Substitutions in a minibinder against a STAS/SEC14 domain-containing protein

The target is a STAS/SEC14 domain-containing protein from a BD1-7 clade bacterium.

Target sequence: MIRLLPESHDDILMVQASHKLTATDYKETFEPALQSRINEYGHIDLMFSFTDDFDGFELGAMWEDAKFGLSHRHNFHKIALVGLPNSMRWLTKAGTSMLDFEVKNFEIGQEKEAESWLTVH

Starting binder sequence: SPYAEAYTEALSRMSNASSNAEKIAIGMEYIAYLLAADNEVVDQLDEIGDGDSEEARERREALERAEDEIIEYVASLIMIMFEIASQ

Predicted starting complex, target first:
Amino acid sequence: MIRLLPESHDDILMVQASHKLTATDYKETFEPALQSRINEYGHIDLMFSFTDDFDGFELGAMWEDAKFGLSHRHNFHKIALVGLPNSMRWLTKAGTSMLDFEVKNFEIGQEKEAESWLTVH
Amino acid sequence: SPYAEAYTEALSRMSNASSNAEKIAIGMEYIAYLLAADNEVVDQLDEIGDGDSEEARERREALERAEDEIIEYVASLIMIMFEIASQ
Repeated sequence: MIRLLPESHDDILMVQASHKLTATDYKETFEPALQSRINEYGHIDLMFSFTDDFDGFELGAMWEDAKFGLSHRHNFHKIALVGLPNSMRWLTKAGTSMLDFEVKNFEIGQEKEAESWLTVH
Repeated sequence: SPYAEAYTEALSRMSNASSNAEKIAIGMEYIAYLLAADNEVVDQLDEIGDGDSEEARERREALERAEDEIIEYVASLIMIMFEIASQ
């Protein structure tokens, strides 16, 4: 499941994933919110939060995320990952070295720090 | 296409690699190459702009197909690397 957070504003999108993030969640909720902000502002900053019960991505969601992120890689500036499982954190290091945008990990409870970091340009 | 050849080469080298770390390093090498190739395609699309001649339309369509192909190969390599990292 994915939920758009009401704290989202302007070119900053804030979302929360819980349980399994499905391909339907991506295509029907997440991608339209990303695309709308990119269309309006030309760029986007993202806070992606994960709940304690987050159980990973459906393969279809991973495929769509990879394609969308790569196609729009020049539109992202900063991505804050809040509560990303430790087993997945090596990908943020690899992604930062290959792509033009910045990615940073934050722990659950550090949402204010993450938001502050997203607003620094 | 040169992008398909690069992708096939990446898969071949990854299958011959002796460690998961080496497979991931090979994947990252080819992703970097393919993304540099896509940056060149995007630059050429920008040069065409919104030109409407038949030649401009045909070239734009060919470049858009090339970018779609490159992005799918990069996404496929990322998915393979995710699978390797989860072992």

Nothing here has been measured: all structures and all effects on binding are computed predictions.

Variant 1. With arginine in place of Leu35 in the binder's second helix, predicted binding is greatly reduced. Leucine rests against target Arg73, whereas the variant has no reliable bound arrangement. The substitution removes a nonpolar surface and brings a positive charge close to another, and either could explain the loss. The starting design remains the parent sequence.

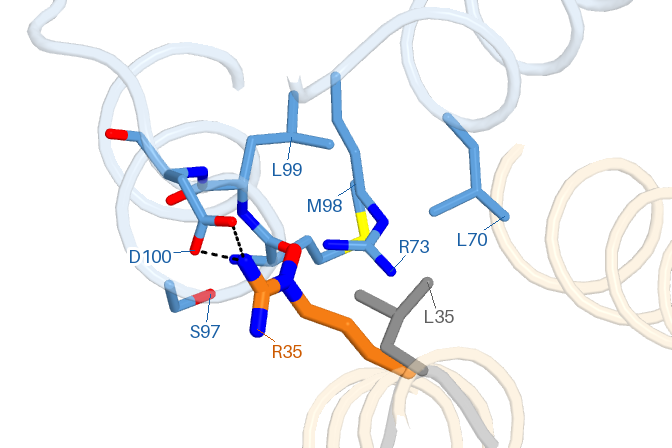
Arginine in place of binder Leu35 near target Leu70, Arg73, Met98 and Leu99, with the old side chain gray, the new one orange and target residues blue. In every panel, a dashed line is a polar contact in that particular model; a bond that most other predictions lack is treated as absent in the text.

Variant 2. Tyrosine in place of Ile71, in the binder's third helix, sharply reduces predicted binding. Isoleucine lies against target Lys67 and Leu70, and with tyrosine the binder cannot be placed with confidence. A long, rigid ring may not fit where a compact aliphatic side chain does. The parent sequence keeps Ile71.

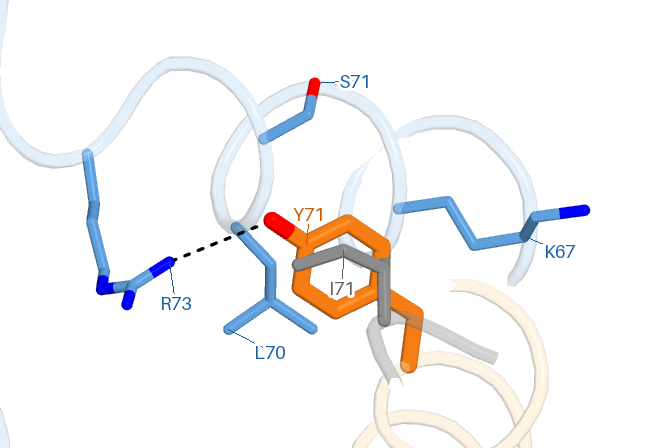
Tyrosine in place of binder Ile71, with target Lys67, Leu70, Ser71 and Arg73.

Variant 3. The binder takes aspartate in place of Asn39 in helix 2 and leucine in place of Met79 in helix 3. Predicted binding is essentially unchanged. Asn39 hydrogen bonds to target Arg73 and His74; aspartate keeps the bond to His74 and forms a salt bridge with Arg73. Leucine, like methionine, touches target Met62 and Trp63. Both replacements seem to fill the existing roles without adding much, and neither is carried forward.

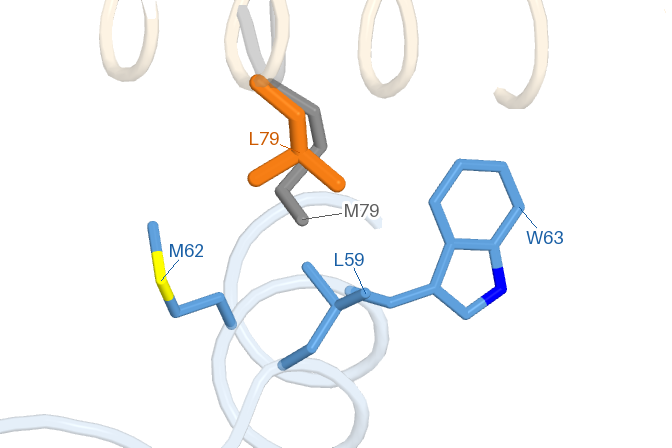
Leucine in place of binder Met79, with target Leu59, Met62 and Trp63.

Variant 4. Leucine in place of Ile24 in binder helix 2, together with glutamate in place of Ile78 in helix 3, reduces predicted binding. Position 24 makes no consistent target contact before or after. Glutamate still reaches target Leu70, as isoleucine does, but sets a charge against a hydrophobic surface. That mismatch is the likelier cause, although the substitutions are not tested separately. Both are dropped.

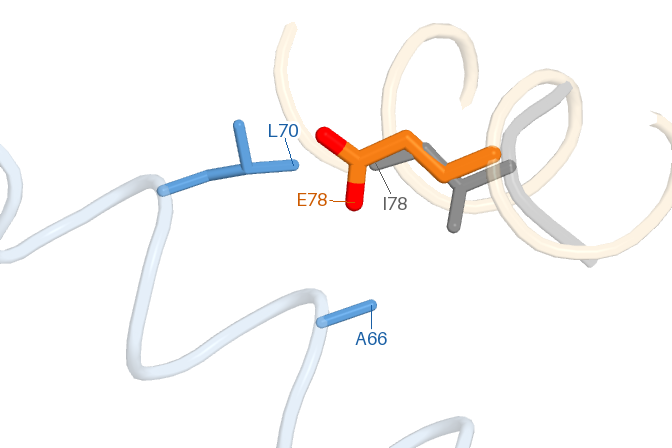
Glutamate in place of binder Ile78, with target Ala66 and Leu70.

Variant 5. This variant has leucine in place of Ile31 in helix 2 and isoleucine in place of Phe82 in helix 3, and its predicted binding is greatly reduced. In the parent sequence, Ile31 meets target Met98, while Phe82 sits among target Met62, Met88 and Leu91. No convincing complex emerges for the variant. Isoleucine may be too short to fill the ring's hydrophobic site, though position 31 could contribute. The parent sequence stands.

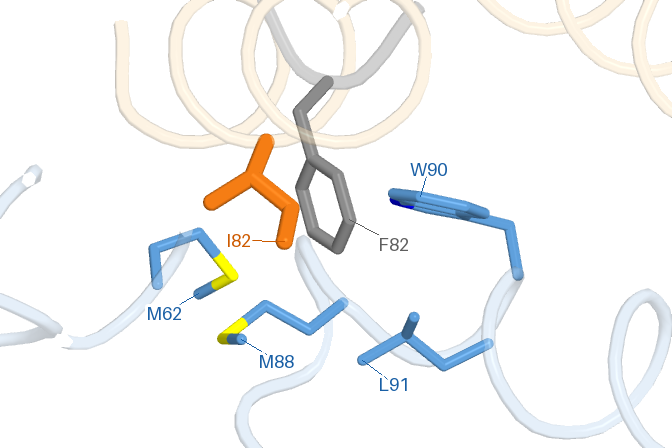
Isoleucine in place of binder Phe82, with target Met62, Met88, Trp90 and Leu91.

Variant 6. With phenylalanine in place of both Ile24 and Glu72 of the binder, predicted binding is strongly reduced. Ile24 has no regular partner on the target, and Glu72, in helix 3, leans on target Trp63. The variant's placement is too uncertain to show what either ring does. Added bulk or the lost negative charge could be responsible, and neither substitution is kept.

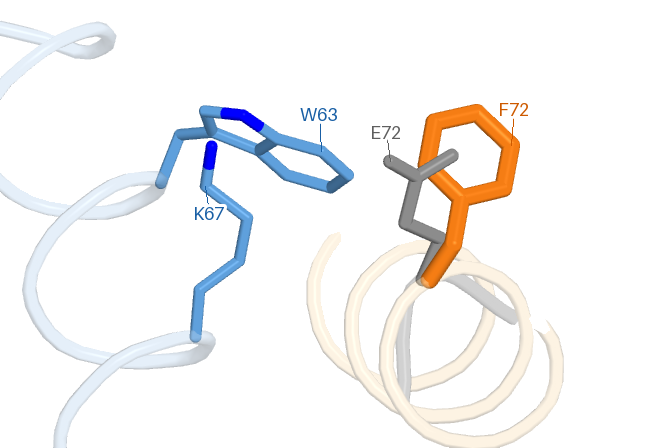
Phenylalanine in place of binder Glu72, with target Trp63 and Lys67.

Variant 7. Phenylalanine in place of Ala85, near the end of binder helix 3, leaves predicted binding about the same. Both side chains contact target Trp90, and the ring finds no further partner. The position appears to have room for bulk without rewarding it, so alanine stays.

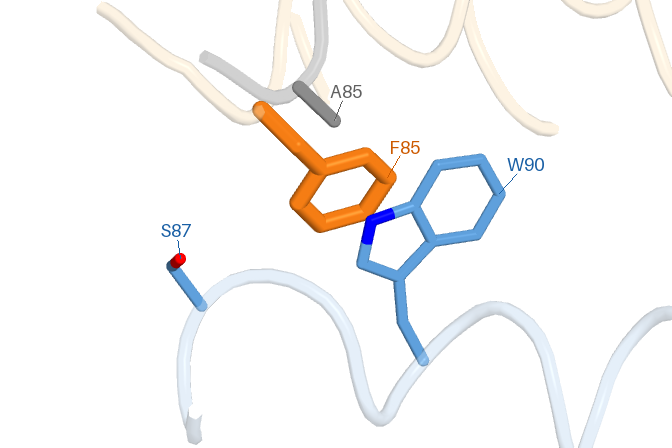
Phenylalanine in place of binder Ala85, with target Ser87 and Trp90.

Variant 8. The binder receives alanine in place of Asn39 and tryptophan in place of Ile78. Predicted binding is greatly reduced, and no dependable complex is obtained. Alanine cannot make asparagine's side-chain hydrogen bonds to target Arg73 and His74, while tryptophan may crowd the space where isoleucine meets target Leu70. The two effects cannot be separated, and the variant is discarded.

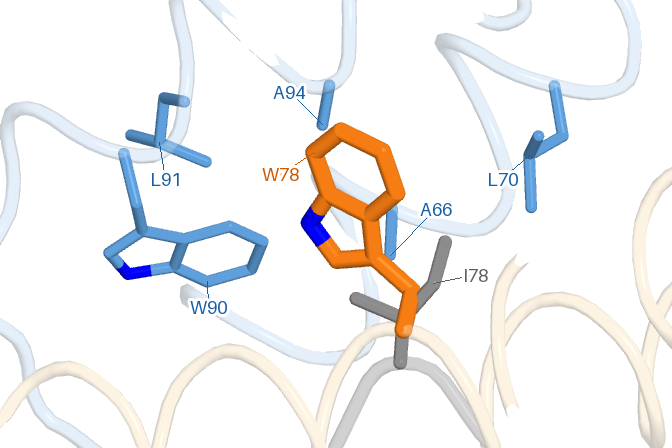
Tryptophan in place of binder Ile78, with target Ala66, Leu70, Trp90, Leu91 and Ala94.

Variant 9. Threonine in place of Asn39 comes with methionine in place of Ser76 in binder helix 3, and predicted binding is reduced. Threonine keeps the hydrogen bond to target Arg73 but loses the one to His74. Methionine lies against target Trp63, which serine only grazes. Binder Leu35 also gains contact with target Leu70, and binder Met79 with target Leu59. The missing bond or threonine's weak helix preference may outweigh this extra packing, but the cause is unresolved. Neither substitution is retained.

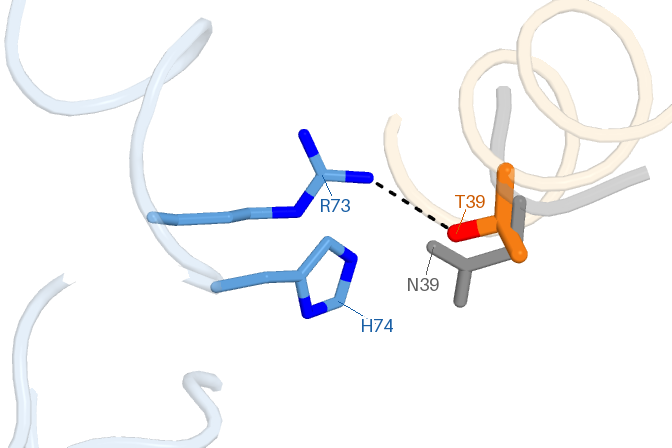
Threonine in place of binder Asn39, with target Arg73 and His74.

Variant 10. With leucine in place of Val74 in binder helix 3, predicted binding is effectively unchanged. Leucine preserves valine's contact with target Leu70, and binder Leu35 additionally reaches target Leu99. A slightly larger aliphatic side chain seems to fit here without a clear advantage. The parent sequence is left as it is.

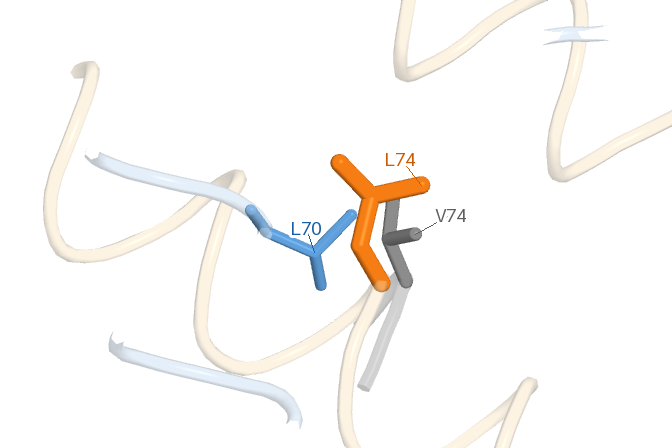
Leucine in place of binder Val74, with target Leu70.

Variant 11. Tyrosine in place of Asp38 in binder helix 2 and aspartate in place of Met79 together greatly reduce predicted binding. In the parent sequence, Asp38 forms a salt bridge with target Arg73, and Met79 covers target Met62 and Trp63. The variant has no well-defined position on the target. It removes a charge from a complementary site and adds one at a hydrophobic site, both plausibly costly, and is set aside.

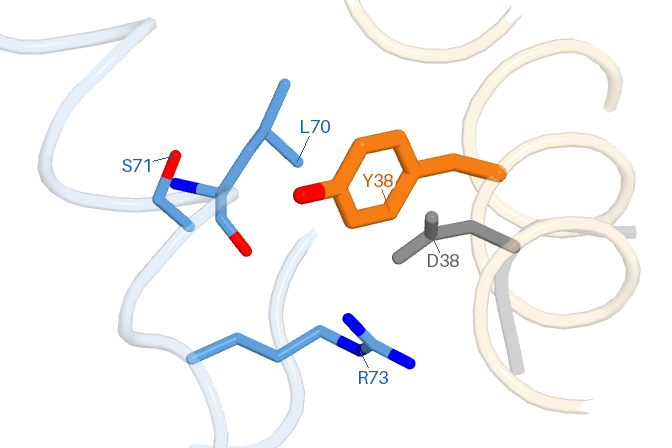
Tyrosine in place of binder Asp38, with target Leu70, Ser71 and Arg73.

Variant 12. The binder carries glutamine in place of Asn39 and phenylalanine in place of Val74. Predicted binding is reduced. Glutamine retains the hydrogen bonds to target Arg73 and His74, and phenylalanine touches target Ala66 as well as Leu70. Other contacts shift: binder Ile78 moves from target Leu70 to Ala66, binder Leu35 trades target Arg73 for Leu99, and binder Met28 gains target Trp90. The ring may push its neighbours into a poorer fit, though glutamine cannot be excluded. Both substitutions are dropped.

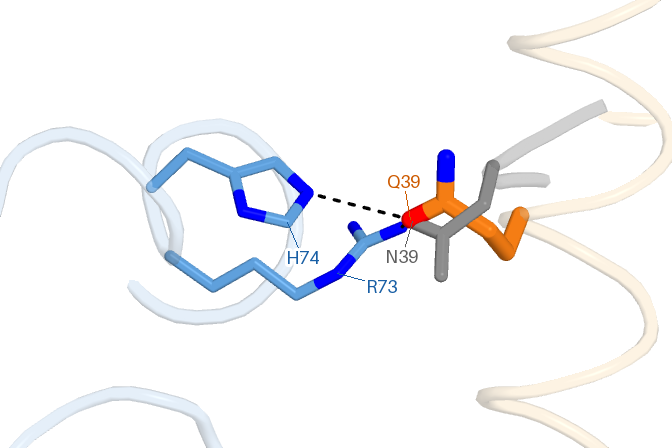
Glutamine in place of binder Asn39, with target Arg73 and His74.

Variant 13. With lysine in place of Glu72 and methionine in place of Phe82 in the binder, predicted binding is sharply reduced. The parent sequence has Glu72 against target Trp63 and Phe82 against target Met62, Met88 and Leu91; the variant gives no trustworthy complex for comparison. Lysine may repel nearby target Lys67, and flexible methionine may be a poor substitute for an aromatic ring. Neither goes forward.

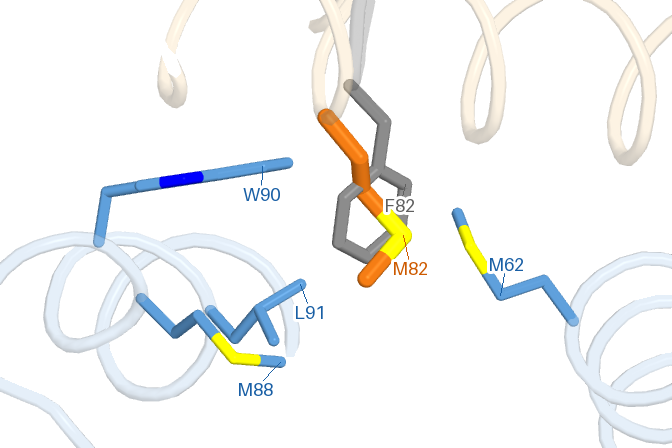
Methionine in place of binder Phe82, with target Met62, Met88, Trp90 and Leu91.

Variant 14. The binder takes aspartate in place of Glu72 and methionine in place of Val74. Predicted binding is greatly improved. Where glutamate leans on target Trp63, the shorter aspartate forms a salt bridge with target Lys67. Methionine maintains the contact with target Leu70, and binder Leu35, Ile78 and Met79 gain contacts with target Leu99, Ala66 and Leu59, respectively. A better-placed charge and an adaptable hydrophobic chain may seat the helices more snugly, but their separate shares are unknown. This variant becomes the parent sequence.

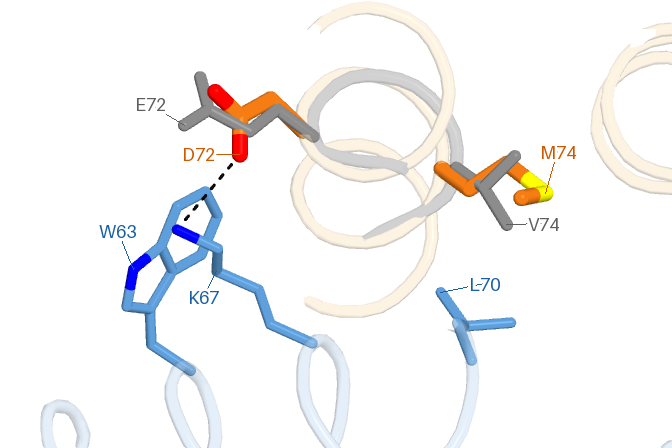
Aspartate in place of binder Glu72 and methionine in place of binder Val74, with target Trp63, Lys67 and Leu70.

Variant 15. Isoleucine in place of Met74 and proline in place of Ile78, both in binder helix 3, strongly reduce predicted binding. In the parent sequence both positions touch target Leu70, and Ile78 also meets target Ala66. The variant cannot be reliably positioned. Proline lacks the backbone hydrogen-bond donor that a helix needs, so distortion is a likely cause, though isoleucine may contribute. Met74 and Ile78 stay.

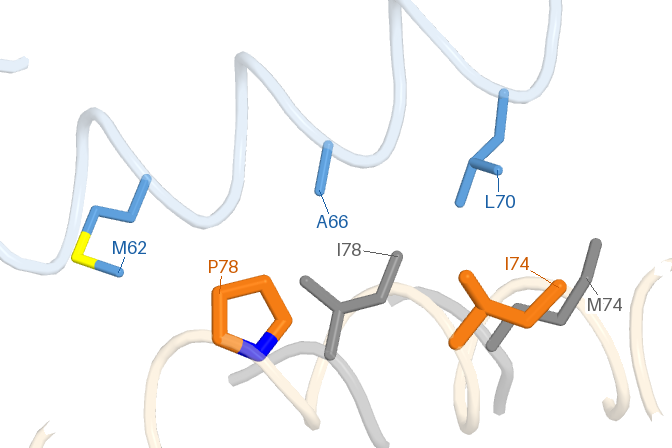
Proline in place of binder Ile78 and isoleucine in place of binder Met74, with target Met62, Ala66 and Leu70.

Variant 16. With tyrosine in place of Phe82 of the binder, predicted binding is improved. In the current parent sequence, phenylalanine contacts target Met62 and Trp90. Tyrosine hydrogen bonds to the backbone of target Phe57, in a loop, and nestles against target Phe57, Leu59, Met62 and Met88. Binder Ala75 gains target Ala66 and Lys67, and binder Glu83 gains target Leu59. Meanwhile binder Asp38 and Ile78 lose their packing against target Arg73 and Leu70, respectively, and binder Asn39 loses its bond to target His74. The hydroxyl probably anchors the ring while preserving its hydrophobic role. Tyr82 joins the parent sequence.

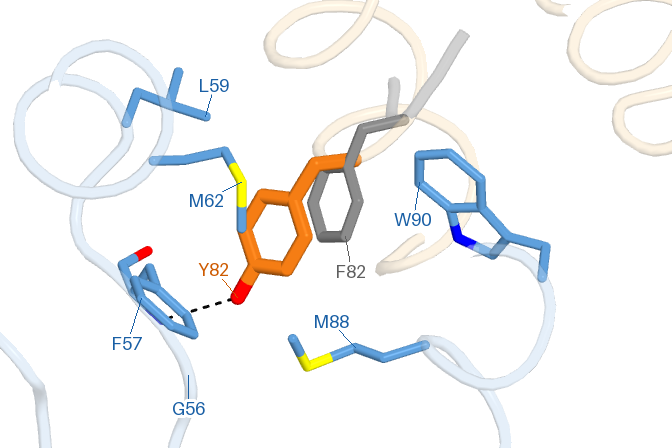
Tyrosine in place of binder Phe82, with target Phe57, Leu59, Met62, Met88 and Trp90.

Variant 17. Valine in place of Ile31 in binder helix 2, together with alanine in place of Met81 in helix 3, improves predicted binding. Valine sits against target Met98, which isoleucine now only brushes, and alanine keeps methionine's contact with target Trp90. Binder Glu67 gains a salt bridge with target Arg73, and binder Ser76 a hydrogen bond to target Trp63, while binder Met28 leaves target Ala94 and Met98. Smaller side chains may let the helices settle more favorably, though neither substitution is tested alone. Both enter the parent sequence.

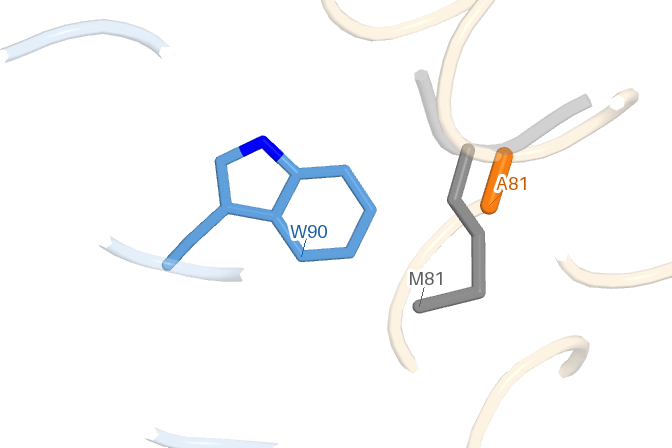
Alanine in place of binder Met81, with target Trp90.

Variant 18. Binder helix 3 receives glutamate in place of Ala75 and phenylalanine in place of Glu83, and predicted binding is greatly reduced. Ala75 fits against target Trp63, Ala66 and Lys67, while Glu83 touches target Leu59. No credible complex is found for the variant. A larger, charged side chain probably lacks room at position 75, although the new ring may also interfere. The parent sequence is retained.

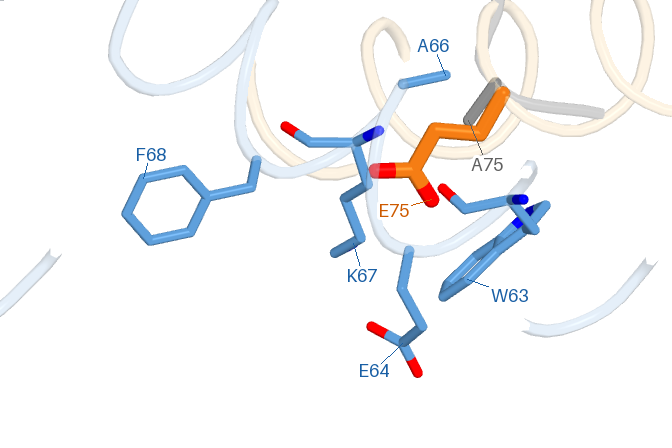
Glutamate in place of binder Ala75, laid onto the parent sequence's pose, with target Trp63, Glu64, Ala66 and Lys67.

Variant 19. With arginine in place of Ala75 and alanine in place of Met79 in the binder, predicted binding is sharply reduced, and the bound arrangement becomes uncertain. Arginine may overfill the site by target Trp63, Ala66 and Lys67, while alanine probably cannot reach target Leu59 and Trp63 as methionine does. Either could account for the result, and neither is kept.

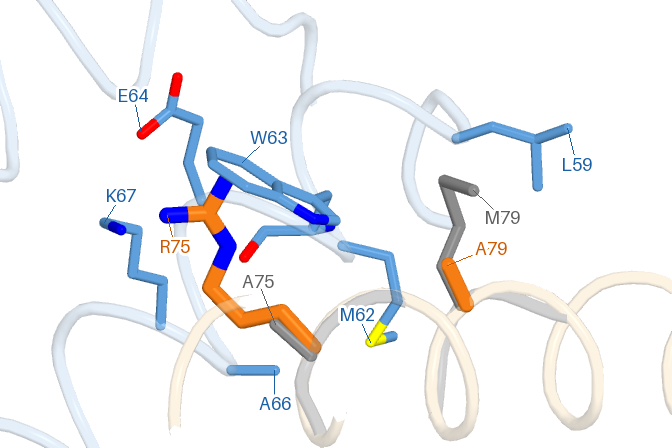
Arginine in place of binder Ala75 and alanine in place of binder Met79, laid onto the parent sequence's pose, with target Leu59, Trp63, Ala66 and Lys67.

The best design overall is variant 17, which differs from the start by carrying Val31, Asp72, Met74, Ala81 and Tyr82. Its predicted binding is greatly improved over the starting design, and its interface is modelled with confidence.

Final binder sequence: SPYAEAYTEALSRMSNASSNAEKIAIGMEYVAYLLAADNEVVDQLDEIGDGDSEEARERREALERAEDEIIDYMASLIMIAYEIASQ

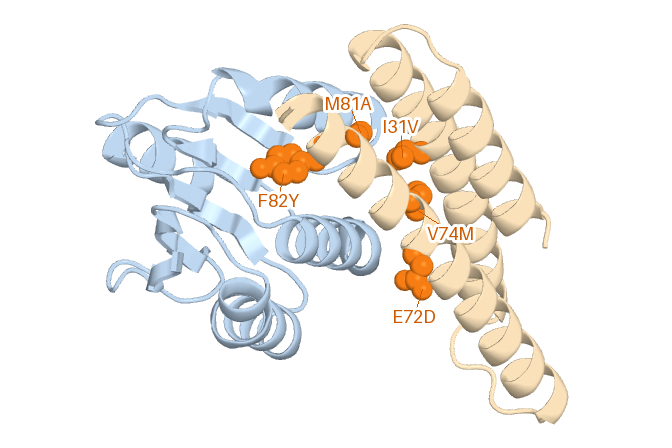
The whole final complex, with the target pale blue, the binder pale orange and side chains that differ from the start as orange spheres.

Against this target, the predictions favor a largely hydrophobic face on binder helix 3. Binder Ile71 and Met74 cover target Leu70, binder Ala75 and Ile78 meet target Ala66, and binder Met79 lies on target Leu59 and Trp63. Medium-sized nonpolar chains suit positions 71, 74, 78 and 79, while alanine suits 75 and suffices at 81 and 85 beside target Trp90. The clearest individual gain is tyrosine at binder position 82, combining aromatic packing with a hydrogen bond to the target's Phe57 backbone. From helix 2, binder Val31 and Leu35 supply aliphatic contacts with target Met98.

Around this core, the predictions favor acidic or polar partners for the target's positive charges: binder Asp72 for target Lys67, and binder Asp38, Asn39 and Glu67 for target Arg73. They disfavor arginine at binder position 35 and tyrosine at 71. Less certainly, because the evidence comes from paired substitutions, they argue against charge, tryptophan or proline at 78, aspartate or alanine at 79, large charged residues at 75, lysine or phenylalanine at 72, and losing the aromatic ring at 82.